# Molecular recognition between a minibinder and the LeuA allosteric domain

The target is the 2-isopropylmalate synthase LeuA allosteric (dimerisation) domain-containing protein from Gordonia.

Target sequence: MRSIQIHPTSLTPYGHGVRRLPTWFPPEAATMTTASFNNTYAPTGAISLDDLRIEPSAADMVRCTANVTVAARTVSLEATAAGTIGAMTSMLYDIGAGVEIMSFYQQTEGAEIITYLLCDRDGDRCWSYGRGRTGDESAVNALISGANQLAKN

Starting binder: MSSSSIFLDLIMRIIRKWAEKIKKGKMSDEEVEELAEELEEVLDKFNLELVYFSVSKKGVEIIFRRKR

Structure prediction before any mutation:
Amino acid sequence: MRSIQIHPTSLTPYGHGVRRLPTWFPPEAATMTTASFNNTYAPTGAISLDDLRIEPSAADMVRCTANVTVAARTVSLEATAAGTIGAMTSMLYDIGAGVEIMSFYQQTEGAEIITYLLCDRDGDRCWSYGRGRTGDESAVNALISGANQLAKN
Amino acid sequence: MSSSSIFLDLIMRIIRKWAEKIKKGKMSDEEVEELAEELEEVLDKFNLELVYFSVSKKGVEIIFRRKR
Repeated sequence: MRSIQIHPTSLTPYGHGVRRLPTWFPPEAATMTTASFNNTYAPTGAISLDDLRIEPSAADMVRCTANVTVAARTVSLEATAAGTIGAMTSMLYDIGAGVEIMSFYQQTEGAEIITYLLCDRDGDRCWSYGRGRTGDESAVNALISGANQLAKN
Repeated sequence: MSSSSIFLDLIMRIIRKWAEKIKKGKMSDEEVEELAEELEEVLDKFNLELVYFSVSKKGVEIIFRRKR
């Protein structure tokens, strides 16, 4: 039997003032200012993404297309995978910025969804964070942030 | 390699199937076992071991590692 915890109900609203972080995230992040937190875990970098489209495809697959800018050059990329995280990771690998995901936490916060990742590339690791209106959007943003932190110019 | 990303996509597909019951905290023991079996099937395909998994209306947490 593996260690699986399914929490049946939480009826108590959370308090205020401190981020809810997964246990594998650096504990000092819980009390950072918003600016410091974003600069550390959601930095902008050489890689940016716009015009992301996510469409269903055959056999329960997902097709994603995006314009990805790397160091002021923009390329149009497309990938089909079991879901959006896989498709985006494939696009990142195509441009030499692929990362592996070692830990994942996604939670709802108001009208937004927050994703935290532990990313790995060739033994180098980083923590990253993303926000979005959907789980897919927040995960993609976290993944781009992770790729930017681990990319080499 | 993108095996962890494919794994996560499949895990989230499974969680979306159960999302309504998870949000309301109304999963029976039998349903919890079914969810666990679905997750285990995905893990076996990817040579991954689940270190920690937690699902609630607050969020989803997944920690895994490669099997030796």

Every structure and binding verdict here comes from computation rather than experiment.

## The binder's N-terminus and paired strands

With Ser2Asn/Ser4Trp, the binder's predicted hold on the target loosens. In the parent, the best design so far, Ser4 hydrogen-bonds to target Glu100 and the Ile101 backbone. Tryptophan gives up these bonds and lies against target Arg2, while Asn2 meets target Glu100 in a different pose. The indole is probably too bulky for the serine's place. The starting design remains the parent.

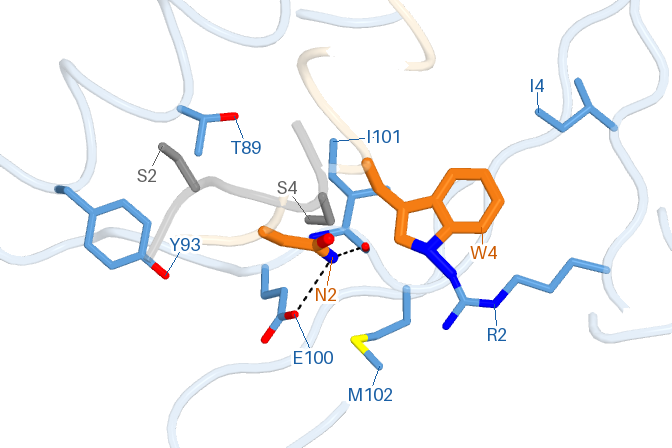
Ser2Asn/Ser4Trp near target Arg2, Glu100 and Ile101, with old side chains gray, new ones orange and target residues blue. The close-ups each come from a single predicted structure, whose polar contacts are dashed; the text goes by what most predictions agree on, which may be fewer bonds.

The computed verdict on Glu37Ser/Lys58Leu/Glu61Lys is that it destabilizes binding. Of the replaced residues, only Glu61 is firmly engaged, hydrogen-bonding to target Trp24 and resting on Tyr105. Lysine cannot accept a hydrogen bond, which may matter, but the candidate's pose is too uncertain to interpret. The parent stays.

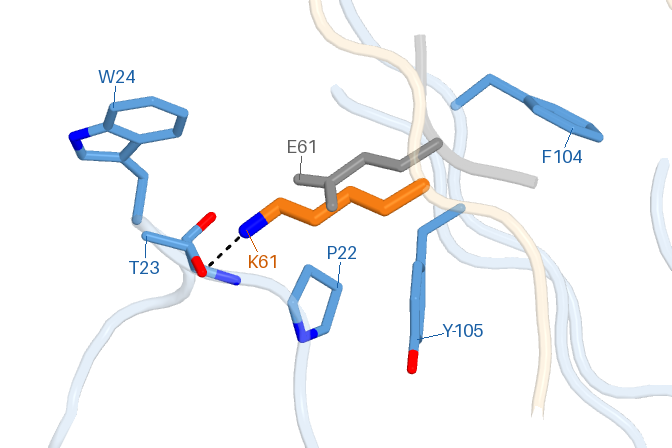
Glu61Lys beside target Trp24 and Tyr105.

With Leu35Ile/Glu40Tyr/Ile62Phe applied, predicted binding is reduced. Ile35 loses the leucine's contact with target Ile6, while Tyr40 reaches target Arg2 and Ile4. Phe62 still pairs with target Phe104, but binder Met12 loses that ring, suggesting crowding. The swaps are discarded.

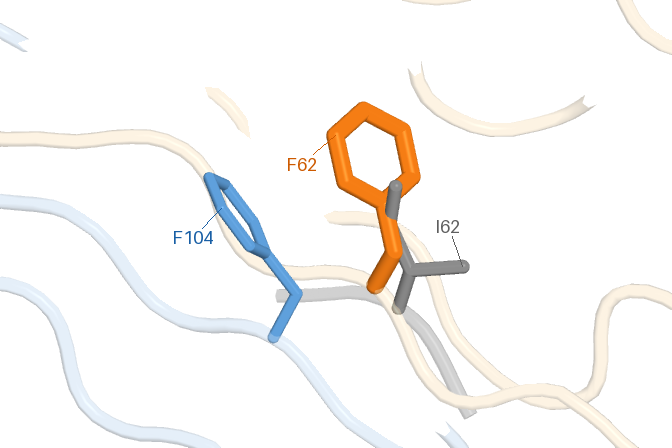
Ile62Phe against target Phe104.

Ser4Asn/Gly25Ser/Tyr52Ser/Ile63Asn is flagged for a predicted loss of affinity. Asn4 no longer hydrogen-bonds to target Glu100, and Ser52 lacks the tyrosine's reach to target Gln5. Although Asn63 adds a bond to target Ser103, the pose shifts and binder Ile62 slips off target Phe104. The new bond apparently cannot repay these losses, and the parent stands.

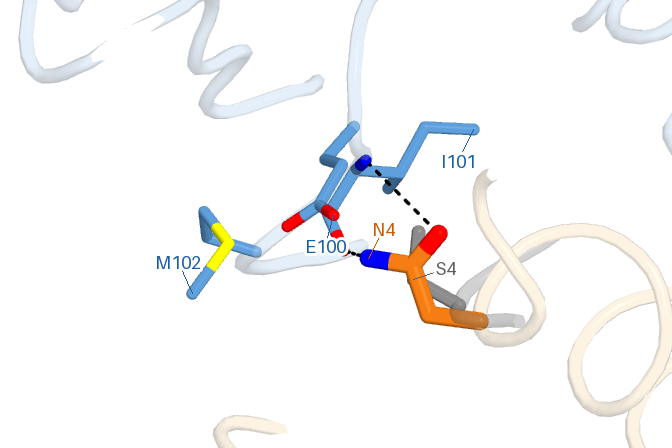
Ser4Asn beside target Glu100, Ile101 and Met102.

## The first helix and the turn between the strands

The Ser5Gly/Ile6Asp/Ser56Asp/Lys58Ile candidate shows better predicted binding. Gly5 surrenders a hydrogen bond to target Thr89, but previously idle positions engage: Asp6 bonds to the target's Ala82 backbone, and Asp56 to its Leu11 backbone. Ile58 rests on target Ser10 and pairs its backbone with Thr108, where lysine only grazed the surface. Anchoring both helix and turn plausibly helps, though no swap is isolated. This candidate becomes the parent.

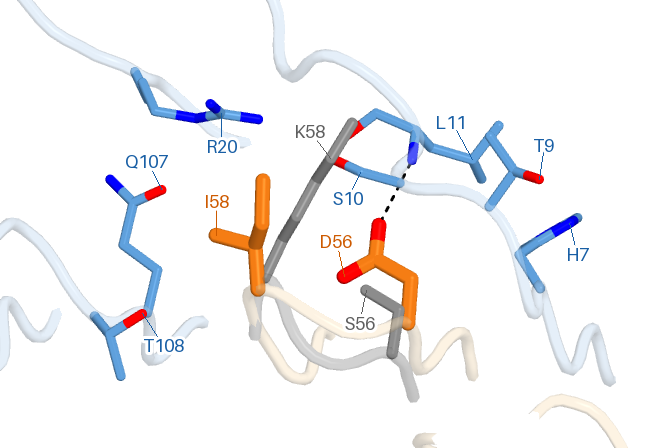
Ser56Asp and Lys58Ile among target His7, Ser10, Leu11 and Thr108.

With Leu8Val/Leu35Phe/Asp56Ile/Arg66Leu, the modelled hold loosens sharply. Val8 still touches target Ile85, Ile101 and Phe104, though with less bulk. Ile56 forfeits the bond to target Leu11, and Leu66 the salt bridge to target Glu100. Greasy side chains cannot replace these polar links, a likely source of the loss. The parent is kept.

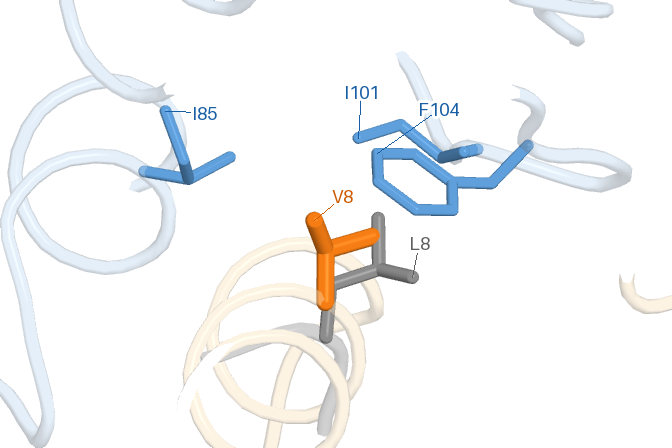
Leu8Val facing target Ile85, Ile101 and Phe104.

Leu8Glu/Glu40Ala/Tyr52Phe/Val55Pro is computed to destabilize binding. Glu8 brings charge to a hydrophobic patch, leaving target Ile85 and pairing with Arg2 in a changed pose. Ala40 loses the glutamate's bridge to that arginine, and Phe52 disengages. Proline, which has no amide hydrogen, ends Val55's backbone pairing with target Gln5 and His7. Any of these could hurt, and none is retained.

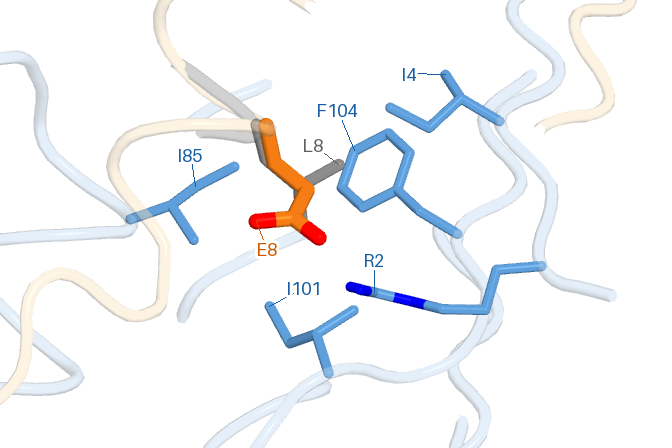
Leu8Glu near target Arg2, Ile85, Ile101 and Phe104.

## The target strand from Glu100 to Phe104

With Phe7Tyr/Lys45Glu/Phe64Trp applied, binding is predicted to be enhanced. Tyr7 and Trp64 each bring a hydrogen-bond donor that phenylalanine lacks, and both bond to the target's Ile101 backbone. Trp64 also spreads from target Ile101 to Phe104, while position 45 stays clear of the target. The aromatic pair probably supplies the gain, in unknown shares. All three swaps pass into the new parent.

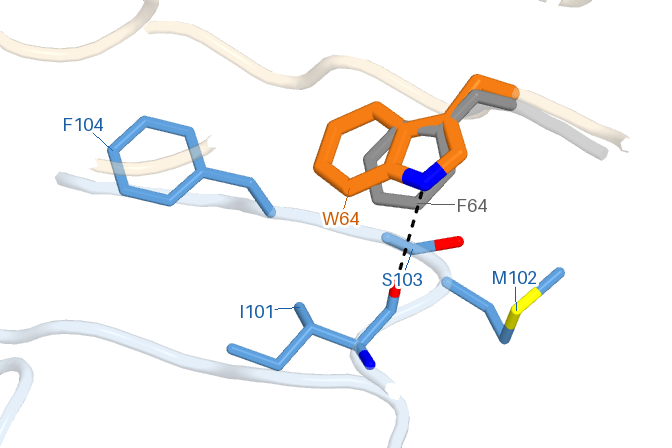
Phe64Trp along target Ile101, Met102, Ser103 and Phe104.

Asp6Tyr/Ile62Trp is flagged for a large predicted drop in affinity. Tyr6 finds target Ala82, but Trp62 loses the backbone pairing with target Phe104, and binder Tyr7 loses its bond to target Ile101. As with phenylalanine earlier, a ring at position 62 seems too large for its surroundings. The parent stays.

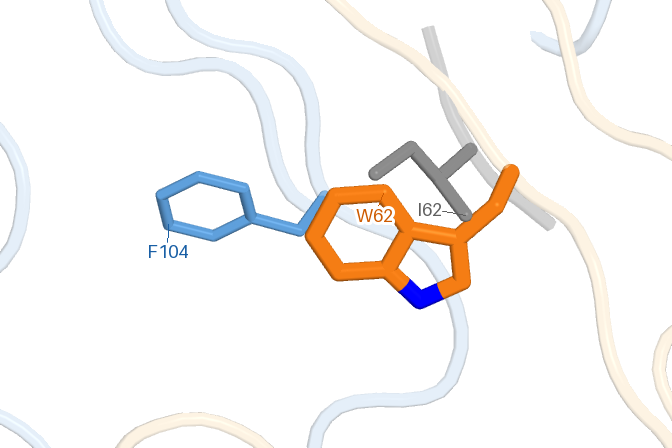
Ile62Trp against target Phe104.

The Leu50Phe/Arg66His candidate shows poorer computed binding. Phe50 touches target Arg2 just as leucine does. Histidine, shorter than arginine and mostly uncharged, fails to keep the salt bridge to target Glu100, which makes it the likelier cause. Neither swap is adopted.

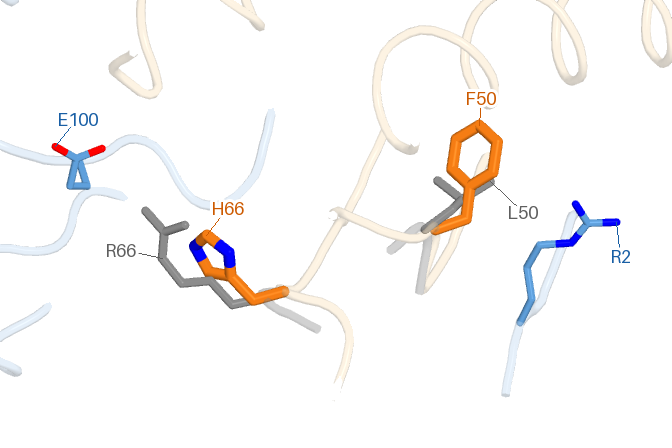
Leu50Phe and Arg66His with target Arg2 and Glu100.

With Asp9Glu/Met12Leu/Trp64Phe, the predicted hold loosens greatly. Asp9 caps a target helix, accepting hydrogen bonds from the backbone of Gly83, Ile85 and Gly86; the longer glutamate keeps only the Ile85 bond. Leu12 retains target Phe104 but lacks methionine's reach to Gly135, Asp136 and Ala139. Phe64 drops the indole's bond to target Ile101. Even conservative swaps seem to spoil a close fit, and the parent stands.

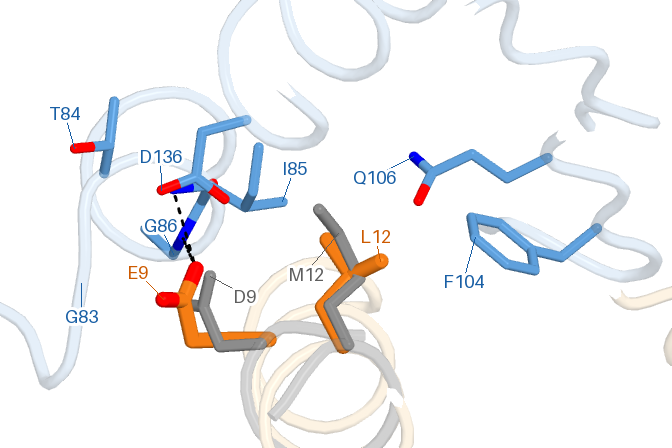
Asp9Glu and Met12Leu near target Gly83, Ile85, Gly86, Phe104 and Asp136.

## The binder's second helix and first strand

The computed verdict on Glu40Gln/Ser54Asn is destabilized binding. Neutral Gln40 gives up the salt bridge to target Arg2, and binder Glu33 loses its own bridge to that residue. Position 54 is marginal before and after, so the missing charge is the more plausible explanation. The parent is kept.

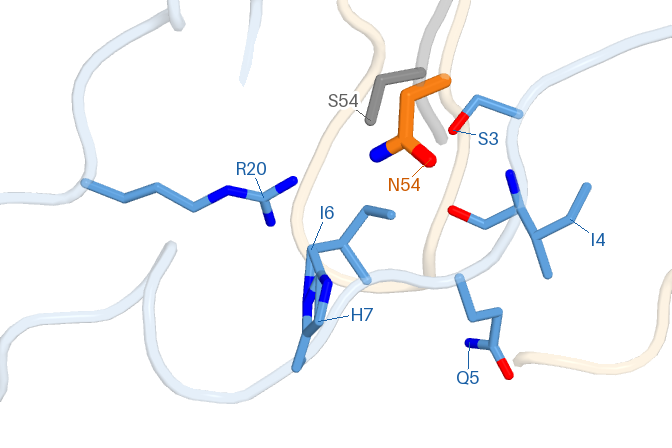
Ser54Asn near target Gln5, His7 and Arg20.

With Asp29Glu/Leu48Tyr applied, modelled binding is enhanced. Leu48 has no lasting target contact, whereas tyrosine lies against target Met102 and Glu100 and hydrogen-bonds to the latter. A ring with a polar tip suits this mixed surface. Position 29 remains unengaged, so tyrosine is the probable contributor, although binder Asp6 also regains its bond to target Ala82. This candidate becomes the parent.

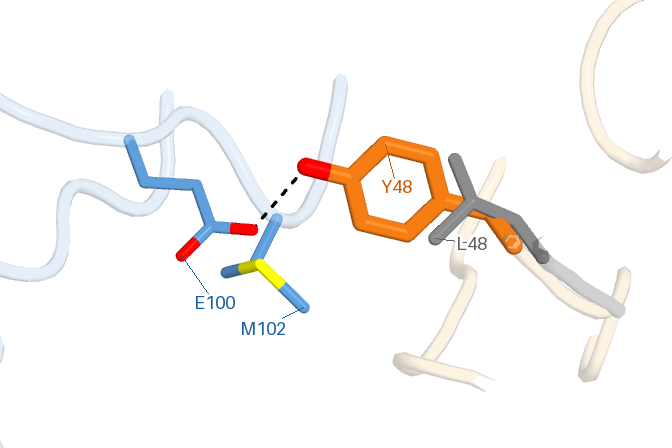
Leu48Tyr beside target Glu100 and Met102.

Tyr7Phe/Met12Phe/Tyr48Arg/Tyr52Gln is flagged for a steep fall in predicted affinity. All three tyrosine positions disengage, from target Ile101, Glu100 and Met102, and Gln5 respectively. Arg48 forms no salt bridge despite the nearby acid. Rigid Phe12 keeps target Phe104 but loses Gly135 and Asp136. The damage is probably shared, and the swaps are dropped.

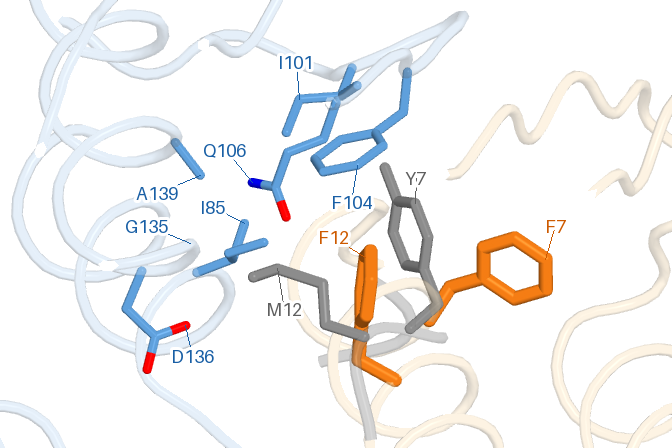
Tyr7Phe and Met12Phe near target Ile101, Phe104, Gly135 and Asp136.

## The binder's second strand and loops

The Leu8Lys/Val55Ala/Trp64Phe/Arg66Asn candidate shows far poorer predicted binding. Lys8 bridges to target Glu100 but abandons Phe104, and Phe64 covers less of the target strand. Asn66 loses arginine's salt bridges to target Glu100 and Asp120. Ala55 gains backbone pairing with target Gln5 and His7, apparently too little to compensate. The parent stays.

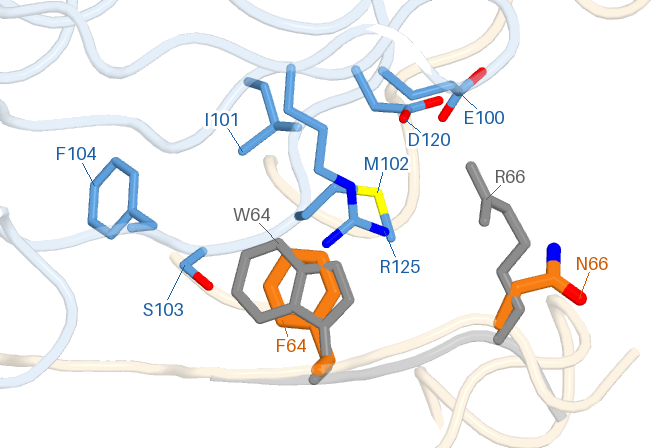
Trp64Phe and Arg66Asn near target Glu100, Ile101, Met102 and Asp120.

With Ser4Pro/Lys26Glu, the predicted hold is essentially unchanged. In this parent, Ser4 rests on target Thr89 and Tyr93 without hydrogen bonding, and proline does the same, so the hydroxyl seems dispensable by now. Position 26 stays out of contact. The swaps are not carried forward.

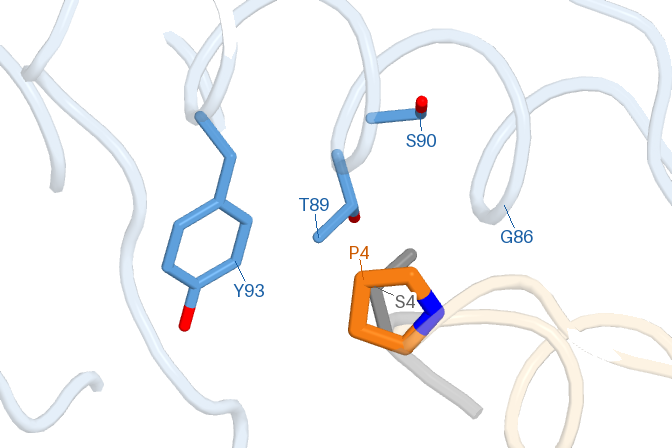
Ser4Pro against target Thr89 and Tyr93.

Val51Asp/Ile58Asp/Trp64Phe is computed to be roughly neutral for binding. Both aspartates preserve backbone pairing, with target Ser3 and Thr108, which needs no particular side chain. Phe64 again loses the indole's bond to target Ile101, while binder Ile22 and Met27 gain contact with target Ile6. Either that compensates, or tryptophan matters less than the earlier candidates suggest. The parent is retained.

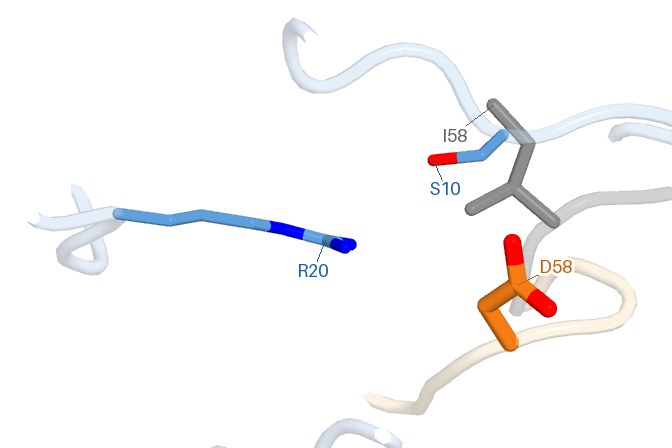
Ile58Asp near target Ser10 and Arg20, with the old binder laid onto the new pose.

## What the target asks of a binder

The best design carries Ser5Gly/Ile6Asp/Phe7Tyr/Asp29Glu/Lys45Glu/Leu48Tyr/Ser56Asp/Lys58Ile/Phe64Trp. It is predicted to bind far better than the starting design, with a confidently modelled interface.

Final binder: MSSSGDYLDLIMRIIRKWAEKIKKGKMSEEEVEELAEELEEVLDEFNYELVYFSVDKIGVEIIWRRKR

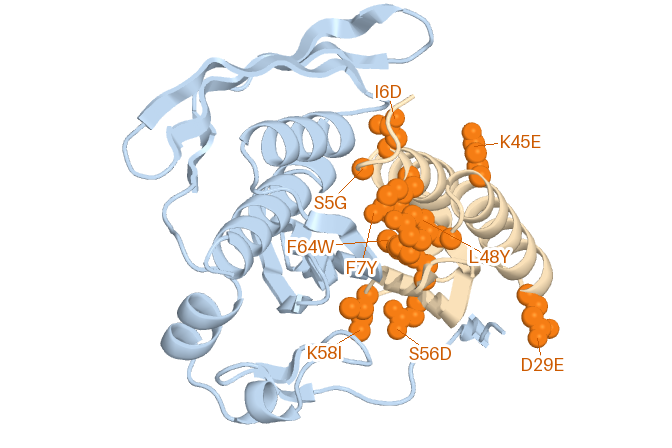
The whole final complex, with the target pale blue, the binder pale orange and side chains that differ from the start as orange spheres.

The predictions favor a binder that pairs its strands with target Ser3 to Gln5 and Met102 to Thr108, and covers the hydrophobic patch at target Ile85, Ile101 and Phe104 with medium-sized, nonaromatic side chains: Leu8, Met12 and Ile62. They favor a short acid at binder position 9 to cap the target helix, and acids at 40 and 56, near target Arg2 and Arg20. Arg66 suits target Glu100 and Asp120. Aromatics with a hydrogen-bond donor, Tyr7, Tyr48 and less decisively Trp64, suit target Glu100 to Met102.

The predictions disfavor charge at binder position 8, rings at 12 or 62, proline at 55, and removal of Arg66 or Tyr52. Since these swaps are tested only in combination, each preference remains an inference.